Biochemist: The target is antibiotic biosynthesis monooxygenase from a Dehalococcoidia bacterium.

Target sequence: MIVLIANLKVTEGKGNDVIEAFKEVVPKIRQDPGTVAYNILQAADDPDKITVYEKYENLEALQYHGQTEHFREFGRSTRDLFAGRAEITRYEEVV

Starting nanobody sequence: DVQLQESGGGSVQAGGSLTLSCTASGLNAILTHIGWYRQAPGKERELIATIMPFGLPAYKDSVQGRFIITRDNTGDNTKSTVTLQMNRLKPEDTAVYYCNTLDIDKRKETWGQGTRVTVSS

Predicted complex (target, then binder):
């Protein structure tokens, strides 16, 4: 299992635009082979503070996810919504 | 160890374009940020464009809309070529440009040697 938590660096004031873009793509992402979970979290007190919880069976599933047409289209539609590197940490699921 | 090879720098008139290339090997591209920093004379090094592990780009505000970063992975993601297309260049884009990788699993950065870009007015 590959578990990732990504804290996104959203361009100031664009958090709700990011969320709308995710609402369009997440149902498709959840159908990708080997994608176990894909959840988008927005902080209650900061619309620009967005976290993604992702779980994949293996690295091949993560690679598939990044290569789908729907995720590539998401990347094109959101190209101006991110201002820096996401903070991404890999976790082991212990319980 | 990650190995980086940069190319594509040079001199151009304002309004012109340049393309930088960085080939990275000895990495796992799907767990690695790969991007470009720049350092202008007398300034601190700054991140200007990156491709995140899952393929999403991010840009510093001053280059959004003018610069385009793309990535091509090969060798079962052990090798990655990242291209920075720089359009409508301005004199303030003059800097040394550095390819940088950040492995999210090992939390290790690797830096290229840098390539100079000079934009004349």
């Amino acid at each position: 299992m590959i578990v990732l938590i990504a804290n996104l660096k959203v361009t100031e004031g664009k958090g709700n635009d990011v969320i709308e873009a995710f609402k369009e793509v997440v149902p498709k992402i959840r159908q990708d082979p080997g994608t176990v979970a894909y959840n988008i979290l927005q902080a209650a007190d900061d619309p620009d503070k967005i976290t993604v919880y992702e779980k994949y069976e293996n690295l091949e599933a993560l690679q598939y996810h990044g290569q789908t047409e729907h995720f590539r289209e998401f990347g094109r539609s959101t190209r101006d919504l991110f201002a820096g590197r996401a903070e991404i940490t890999r976790y082991e699921e212990v319980v | 160890d990650v190995q980086l090879q940069e190319s594509g720098g040079g001199s151009v008139q304002a309004g012109g374009s340049l393309t930088l290339s960085c080939t990275a090997s000895g990495l796992n591209a799907i767990l690695t940020h790969i991007g470009w920093y720049r350092q202008a004379p007398g300034k601190e090094r700054e991140l200007i464009a990156t491709i995140m592990p899952f393929g999403l780009p991010a840009y510093k505000d001053s280059v959004q809309g003018r610069f385009i970063i793309t990535r091509d992975n090969t060798g079962d993601n052990t090798k990655s070529t990242v291209t920075l297309q720089m359009n409508r260049l301005k004199p303030e884009d003059t800097a040394v440009y550095y390819c940088n990788t950040l492995d999210i699993d090992k939390r290790k950065e690797t830096w290229g040697q840098g390539t100079r870009v000079t934009v004349s007015s």

Structural biologist: None of these binders has been made or tested; the structures and binding effects are all predictions.

Biochemist: Numbering each chain sequentially, the first round is Leu56→Ile in the binder's CDR2. Is it tolerated without loss of affinity?

Structural biologist: No, predicted affinity falls sharply, so the starting design remains the reference, the best so far and the base for the next substitution. Leu56 rests against the target's Phe71, Phe74 and Phe82, whereas the isoleucine version has no reliable predicted placement. Moving the branch closer to the backbone may spoil the fit against those rings.

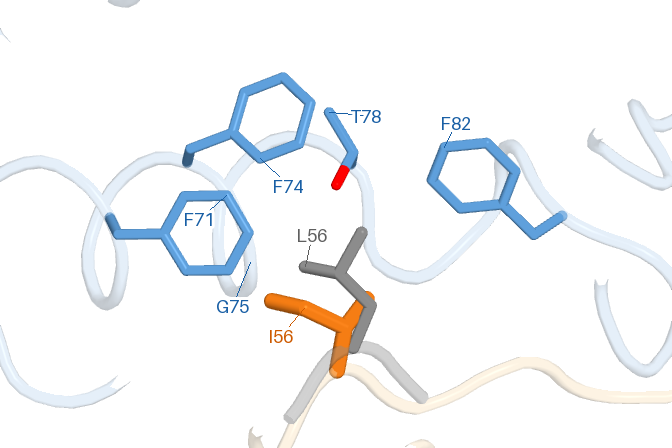
Leu56→Ile laid onto the earlier design's pose, with the old side chain gray, the new one orange, and target residues including Phe71, Phe74 and Phe82 blue. Dashes in these pictures mark polar contacts in a single prediction; some don't hold up in repeat predictions, and the text doesn't count them.

Biochemist: Following Tyr59→His in CDR2, how does the binder compare with the reference?

Structural biologist: It is predicted to bind better and becomes the new reference. Histidine keeps tyrosine's backbone-to-backbone hydrogen bond with target Phe82, and also lies against target Arg79 and hydrogen-bonds to its backbone. A smaller polar ring seems to suit this loop. Elsewhere, the binder's Gln64 gains hydrogen bonds to the target backbone at Asp80 and Phe82, while target Arg85 gains one from binder Tyr37 and loses those from Thr50 and the Asn100 backbone.

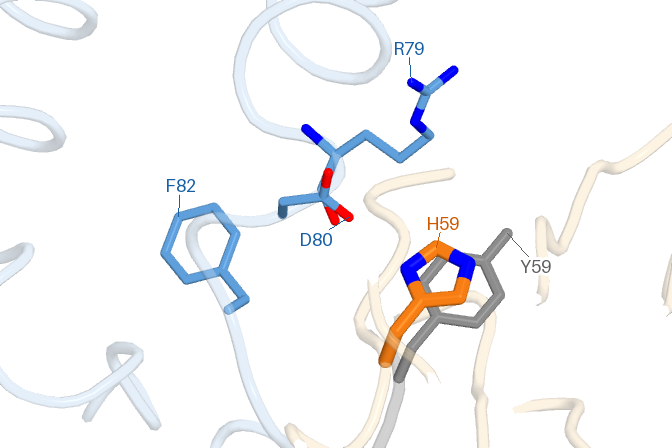
Tyr59→His beside target Arg79, Asp80 and Phe82.

Biochemist: What verdict would you give Ile34→Gly in CDR1?

Structural biologist: Strongly unfavourable; predicted binding drops. Ile34 has no stable contact with the target, and glycine only grazes target Arg85, which swaps a hydrogen bond from binder Tyr37 for one from Thr50. I suspect that removing the side chain deprives the nanobody of internal support for its binding surface.

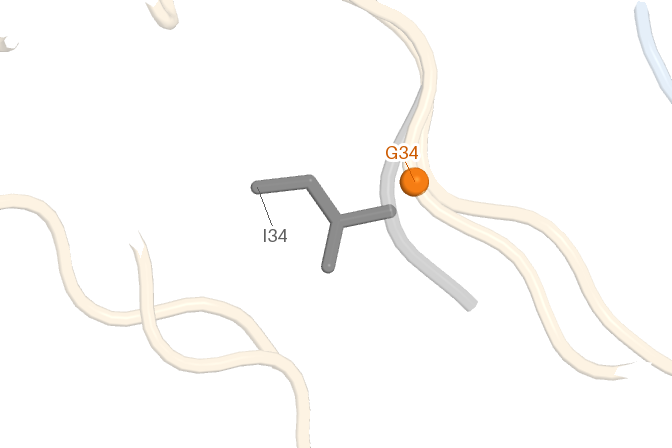
Ile34→Gly, with no target residue close enough to be drawn.

Biochemist: Imagine a binder that differs from the reference only by His33→Asp in CDR1. How would its affinity compare?

Structural biologist: Its predicted affinity is higher, and Asp33 is carried forward with His59. Histidine sits against target Arg85 and hydrogen-bonds to the backbone of target Ala86. Aspartate gives up that bond but stays against Arg85 and forms a salt bridge with it. Pairing with the positive charge is probably worth more than the lost bond.

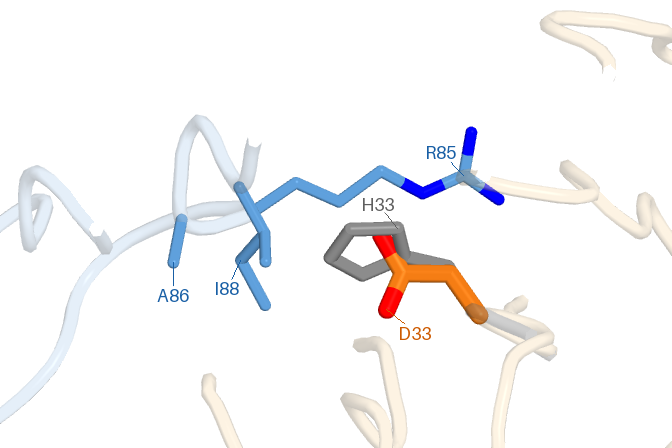
His33→Asp beside target Arg85, Ala86 and Ile88.

Biochemist: Which direction does binding move with Pro53→Arg in CDR2?

Structural biologist: Steeply downward in the prediction. Proline's nonpolar contact with target Ile88 gives way to a salt bridge with target Glu54. Meanwhile, binder Asp33 loses its bridge to target Arg85, and binder Met52 loses contact with target Phe82 and Arg85. Accommodating the long arginine appears to cost more than the new charge pair returns.

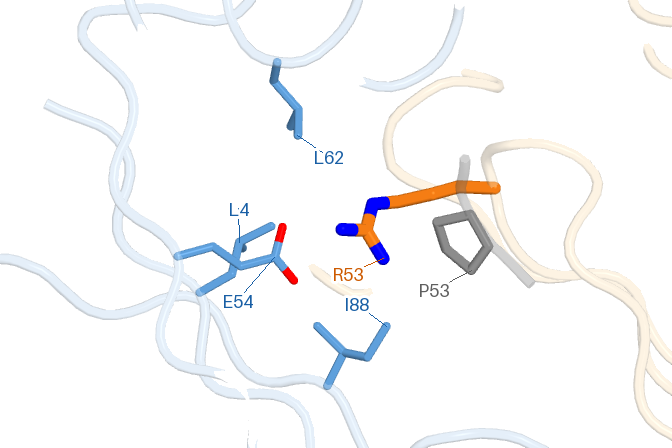
Pro53→Arg among target Leu4, Glu54, Leu62 and Ile88.

Biochemist: True or false: His59→Asn makes the nanobody a weaker binder.

Structural biologist: True, it is predicted to be much weaker. Histidine hydrogen-bonds to the target backbone at Arg79 and Phe82, while asparagine hardly reaches either residue. Being polar is apparently not enough here; a ring, which both tyrosine and histidine have, may help seat this stretch of CDR2.

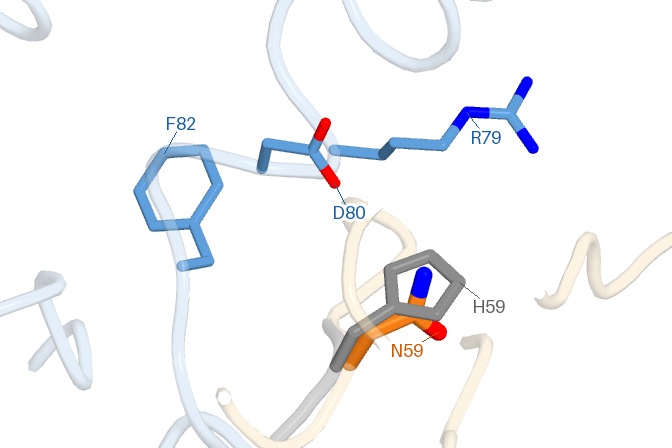
His59→Asn beside target Arg79, Asp80 and Phe82.

Biochemist: Is Ala58→Leu, next door in CDR2, tolerated without loss of affinity?

Structural biologist: No, the computed loss is large. Alanine's methyl group nestles against target Phe82 and Gly84, and with leucine no dependable bound arrangement emerges. The likely reason is that the target loop comes too close to admit a larger side chain.

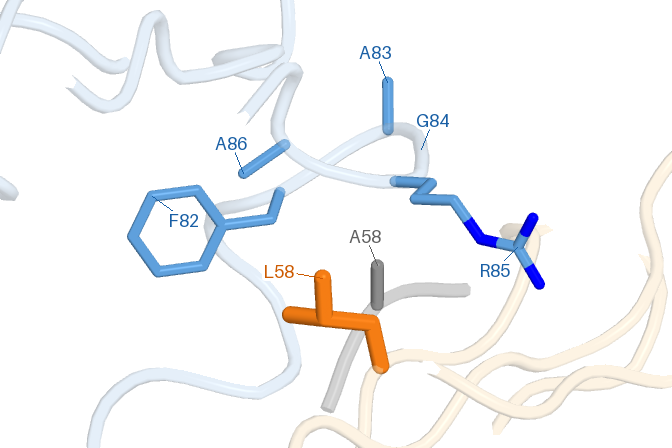
Ala58→Leu alongside the target stretch from Phe82 to Ala86.

Biochemist: Following Leu102→Pro in CDR3, how does binding compare with the reference?

Structural biologist: It is modelled as far worse. Leu102 leans on target Arg85, and the proline variant cannot be placed on the target with confidence. Proline has less reach, restricts the backbone and lacks an amide hydrogen, so it may both remove that contact and distort CDR3.

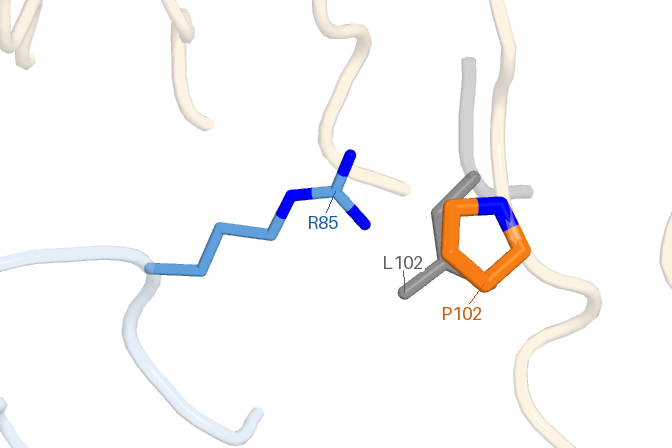
Leu102→Pro near target Arg85.

Biochemist: What is your verdict on Ile30→Asn in CDR1?

Structural biologist: Unfavourable; predicted binding falls a long way. In the reference, Ile30 touches Leu62 and Gln63 on a target helix. Asparagine keeps only Gln63, and the binder's Phe54 also loses target Leu4. A polar amide is presumably a poor partner for the leucine surface of that helix.

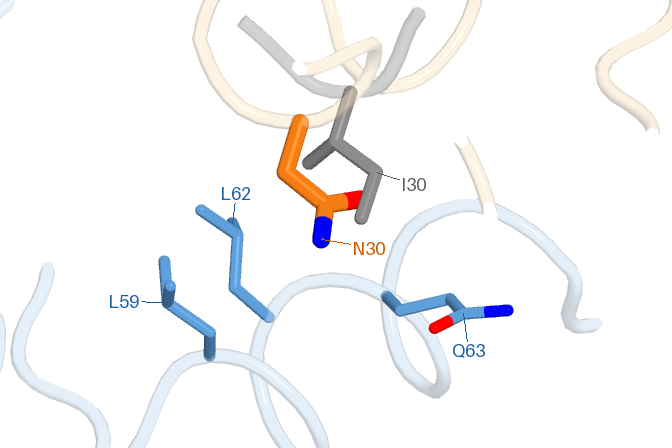
Ile30→Asn beside target Leu59, Leu62 and Gln63.

Biochemist: Suppose the only difference from the reference is Ala58→Val. How would affinity compare?

Structural biologist: It is expected to be much lower. Of alanine's two target partners, valine keeps Gly84 and loses Phe82. The binder shifts, and its Met52 comes away from target Phe82, Arg85 and Ala86. As with leucine, the extra bulk seems not to fit.

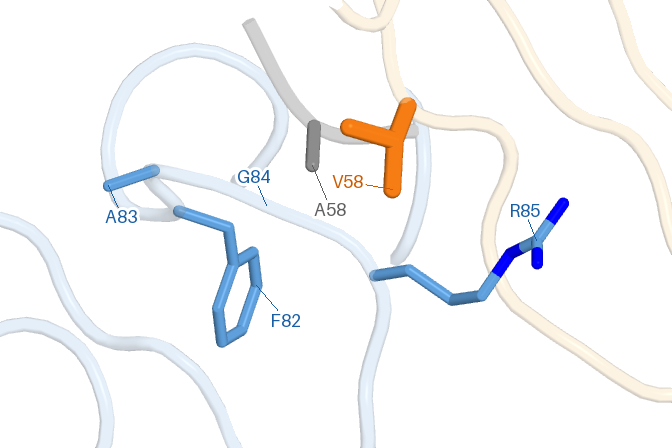
Ala58→Val alongside target Phe82, Ala83, Gly84 and Arg85.

Biochemist: Which way does binding go with Thr50→Leu in CDR2?

Structural biologist: Predicted binding goes far down. Thr50 lies against target Arg85, whereas leucine leaves the complex without a convincing arrangement. Several binder residues surround that arginine, and a larger side chain with no hydroxyl could crowd them.

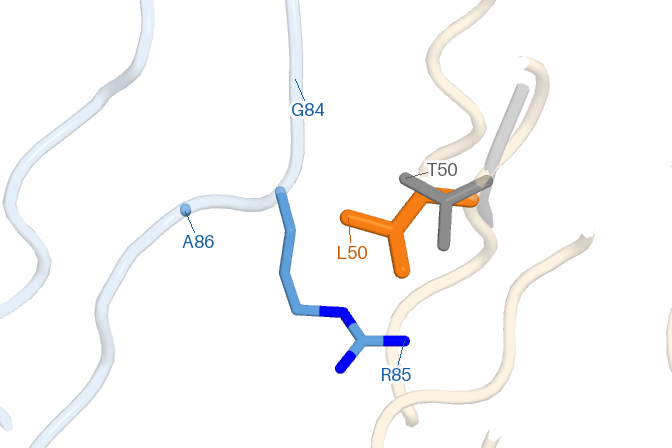
Thr50→Leu near target Gly84, Arg85 and Ala86.

Biochemist: This round repeats Leu56→Ile, now with Asp33 and His59 in place. True or false: it weakens binding.

Structural biologist: True, and again by a wide predicted margin. In this reference Leu56 touches target Phe74, while isoleucine touches Phe71, Phe74 and Phe82. Binder Met52 loses target Arg85, and binder Phe54 loses target His65, but the contacts do not readily explain so large a drop. Leucine's shape seems preferred in both backgrounds.

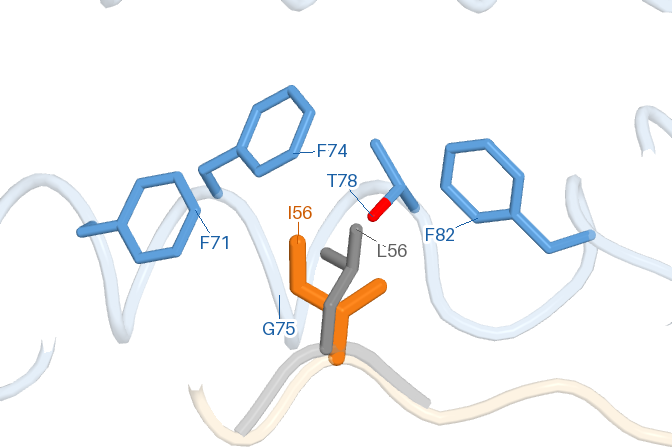
Leu56→Ile among target Phe71, Phe74, Gly75, Thr78 and Phe82.

Biochemist: Can the binder take Ala58→Phe without losing affinity?

Structural biologist: No, it suffers a large predicted loss. The ring meets target Ala83 and Gly84 instead of Phe82 and Gly84, the binder moves, and its Met52 loses the same contacts as with valine. Leucine, valine and phenylalanine together suggest a tight size limit at this position.

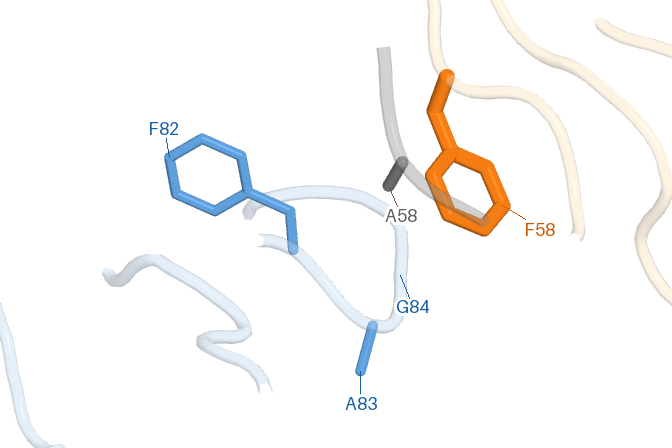
Ala58→Phe alongside target Phe82, Ala83 and Gly84.

Biochemist: After Phe54→Ile in CDR2, how does the binder compare with the reference?

Structural biologist: It is predicted to bind comparably, so the reference keeps phenylalanine. The ring reaches target Leu4, Leu62, His65, Gly66 and Phe71; isoleucine retains Leu62, Gly66 and Phe71. Nearby, binder Met52 replaces Pro53 against target Ile88. Either the ring's extra contacts add little, or such adjustments make up for them.

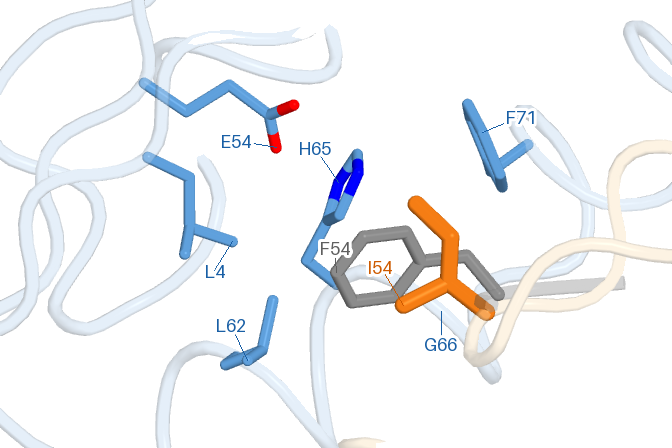
Phe54→Ile among target Leu4, Leu62, His65, Gly66 and Phe71.

Biochemist: What verdict does Asp33→Lys get?

Structural biologist: Very unfavourable; computed binding drops steeply. Aspartate forms a salt bridge with target Arg85, and the lysine variant has no trustworthy bound position. Reversing the charge probably turns attraction into repulsion, which fits the earlier predicted gain from histidine to aspartate.

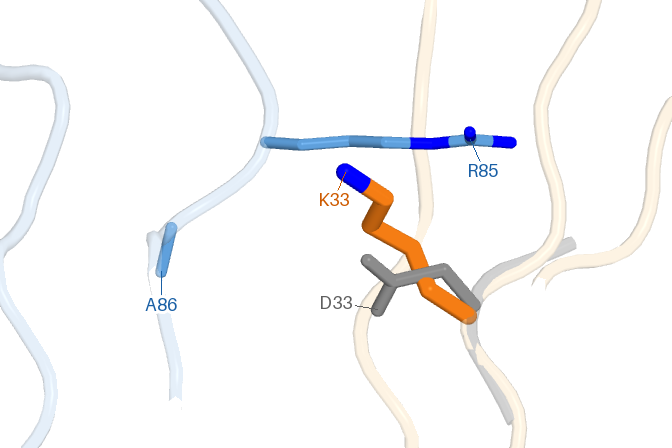
Asp33→Lys laid onto the earlier design's pose, near target Arg85 and Ala86.

Biochemist: Picture the reference with only Leu31→Ile, in CDR1. How would its affinity compare?

Structural biologist: Lower, according to the prediction. Leu31 has no persistent target contact in this reference, and isoleucine merely brushes target Leu59. Binder Met52 loses target Phe82 and Arg85, and binder Phe54 loses target Gly66. The effect may be indirect, since the contacts at position 31 do not account for it.

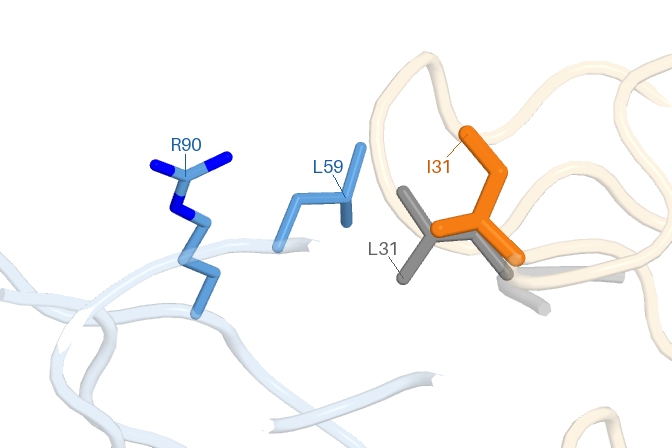
Leu31→Ile near target Leu59 and Arg90.

Biochemist: In which direction does Phe54→Ser move binding?

Structural biologist: Upward in the prediction, and Ser54 joins Asp33 and His59 in the reference. Of the ring's target partners, serine keeps only Phe71. However, binder Ile30 and Leu31 now settle against target Leu59, and binder Thr50 regains its hydrogen bond to target Arg85. A small polar residue may let the loops seat in a way that phenylalanine and isoleucine do not. Binder Pro53 loses target Ile88, and binder Met52 again loses target Phe82 and Arg85, so those losses alone are unlikely to explain the earlier setbacks.

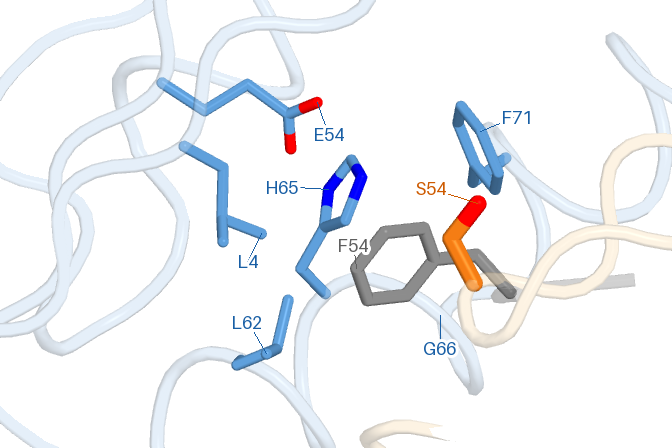
Phe54→Ser among target Leu4, Leu62, His65, Gly66 and Phe71.

Biochemist: True or false: Leu31→Trp makes this a weaker binder.

Structural biologist: True, it is modelled as far weaker. Leu31 now rests on target Leu59, and with tryptophan no well-defined complex is predicted. The large indole may not fit beside that helix. Together with the isoleucine result, this suggests that shape matters here beyond being hydrophobic.

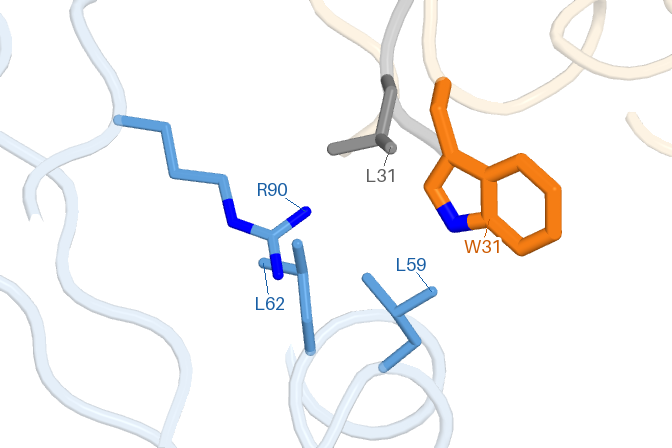
Leu31→Trp laid onto the earlier design's pose, near target Leu59, Leu62 and Arg90.

Biochemist: Is Ile34→Phe tolerated without loss of affinity?

Structural biologist: Yes, predicted affinity is about unchanged, and the reference keeps isoleucine. Both residues only skim target Arg85. Binder Ile30 gains contact with target Leu62, while binder Thr50 loses its hydrogen bond to Arg85. Given the glycine result, position 34 probably needs hydrophobic bulk to support the nanobody itself.

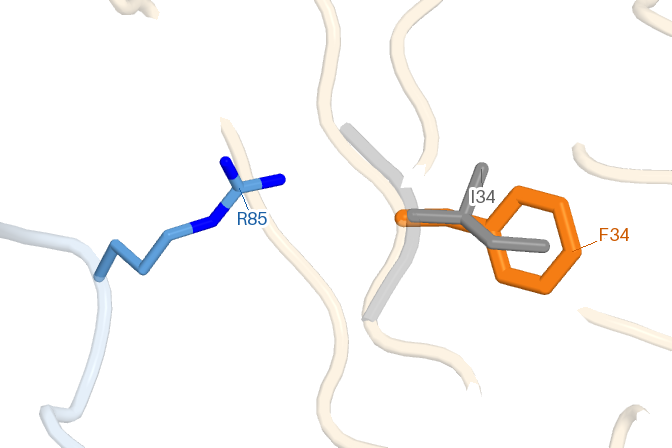
Ile34→Phe near target Arg85.

Biochemist: Which design comes out best overall?

Structural biologist: The one carrying His33→Asp, Phe54→Ser and Tyr59→His. It is predicted to bind far better than the starting nanobody, and its interface is modelled with confidence.

Final sequence: DVQLQESGGGSVQAGGSLTLSCTASGLNAILTDIGWYRQAPGKERELIATIMPSGLPAHKDSVQGRFIITRDNTGDNTKSTVTLQMNRLKPEDTAVYYCNTLDIDKRKETWGQGTRVTVSS

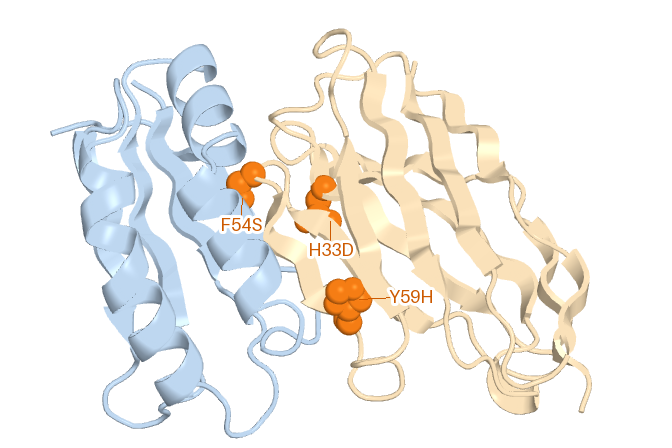
The whole final complex, with the target pale blue, the binder pale orange, and the side chains from His33→Asp, Phe54→Ser and Tyr59→His as orange spheres.

Biochemist: So what does this target want from a binder?

Structural biologist: The predictions favour surrounding target Arg85 with acidic and hydrogen-bonding partners. The binder's Asp33 and Glu109 supply salt bridges, Tyr37, Thr50 and Asn100 supply hydrogen bonds, and Leu47 and Leu102 lie against it. Along the target loop from Arg79 to Gly84, they favour a small alanine at binder position 58 and histidine at 59, which bonds to the target backbone.

They also favour nonpolar side chains of particular shapes: binder Leu56 against target Phe71, Phe74 and Phe82, and binder Ile30 and Leu31 against the helix bearing target Leu59. Binder position 54 does best with serine among the residues tried, despite touching less of the target, while position 34 accepts isoleucine or phenylalanine.

In the binder, the predictions argue against positive charge at 33, extra bulk at 31, 50 or 58, and isoleucine in place of leucine at 31 or 56. They also disfavour asparagine at 30 or 59, arginine at 53, glycine at 34 and proline at 102.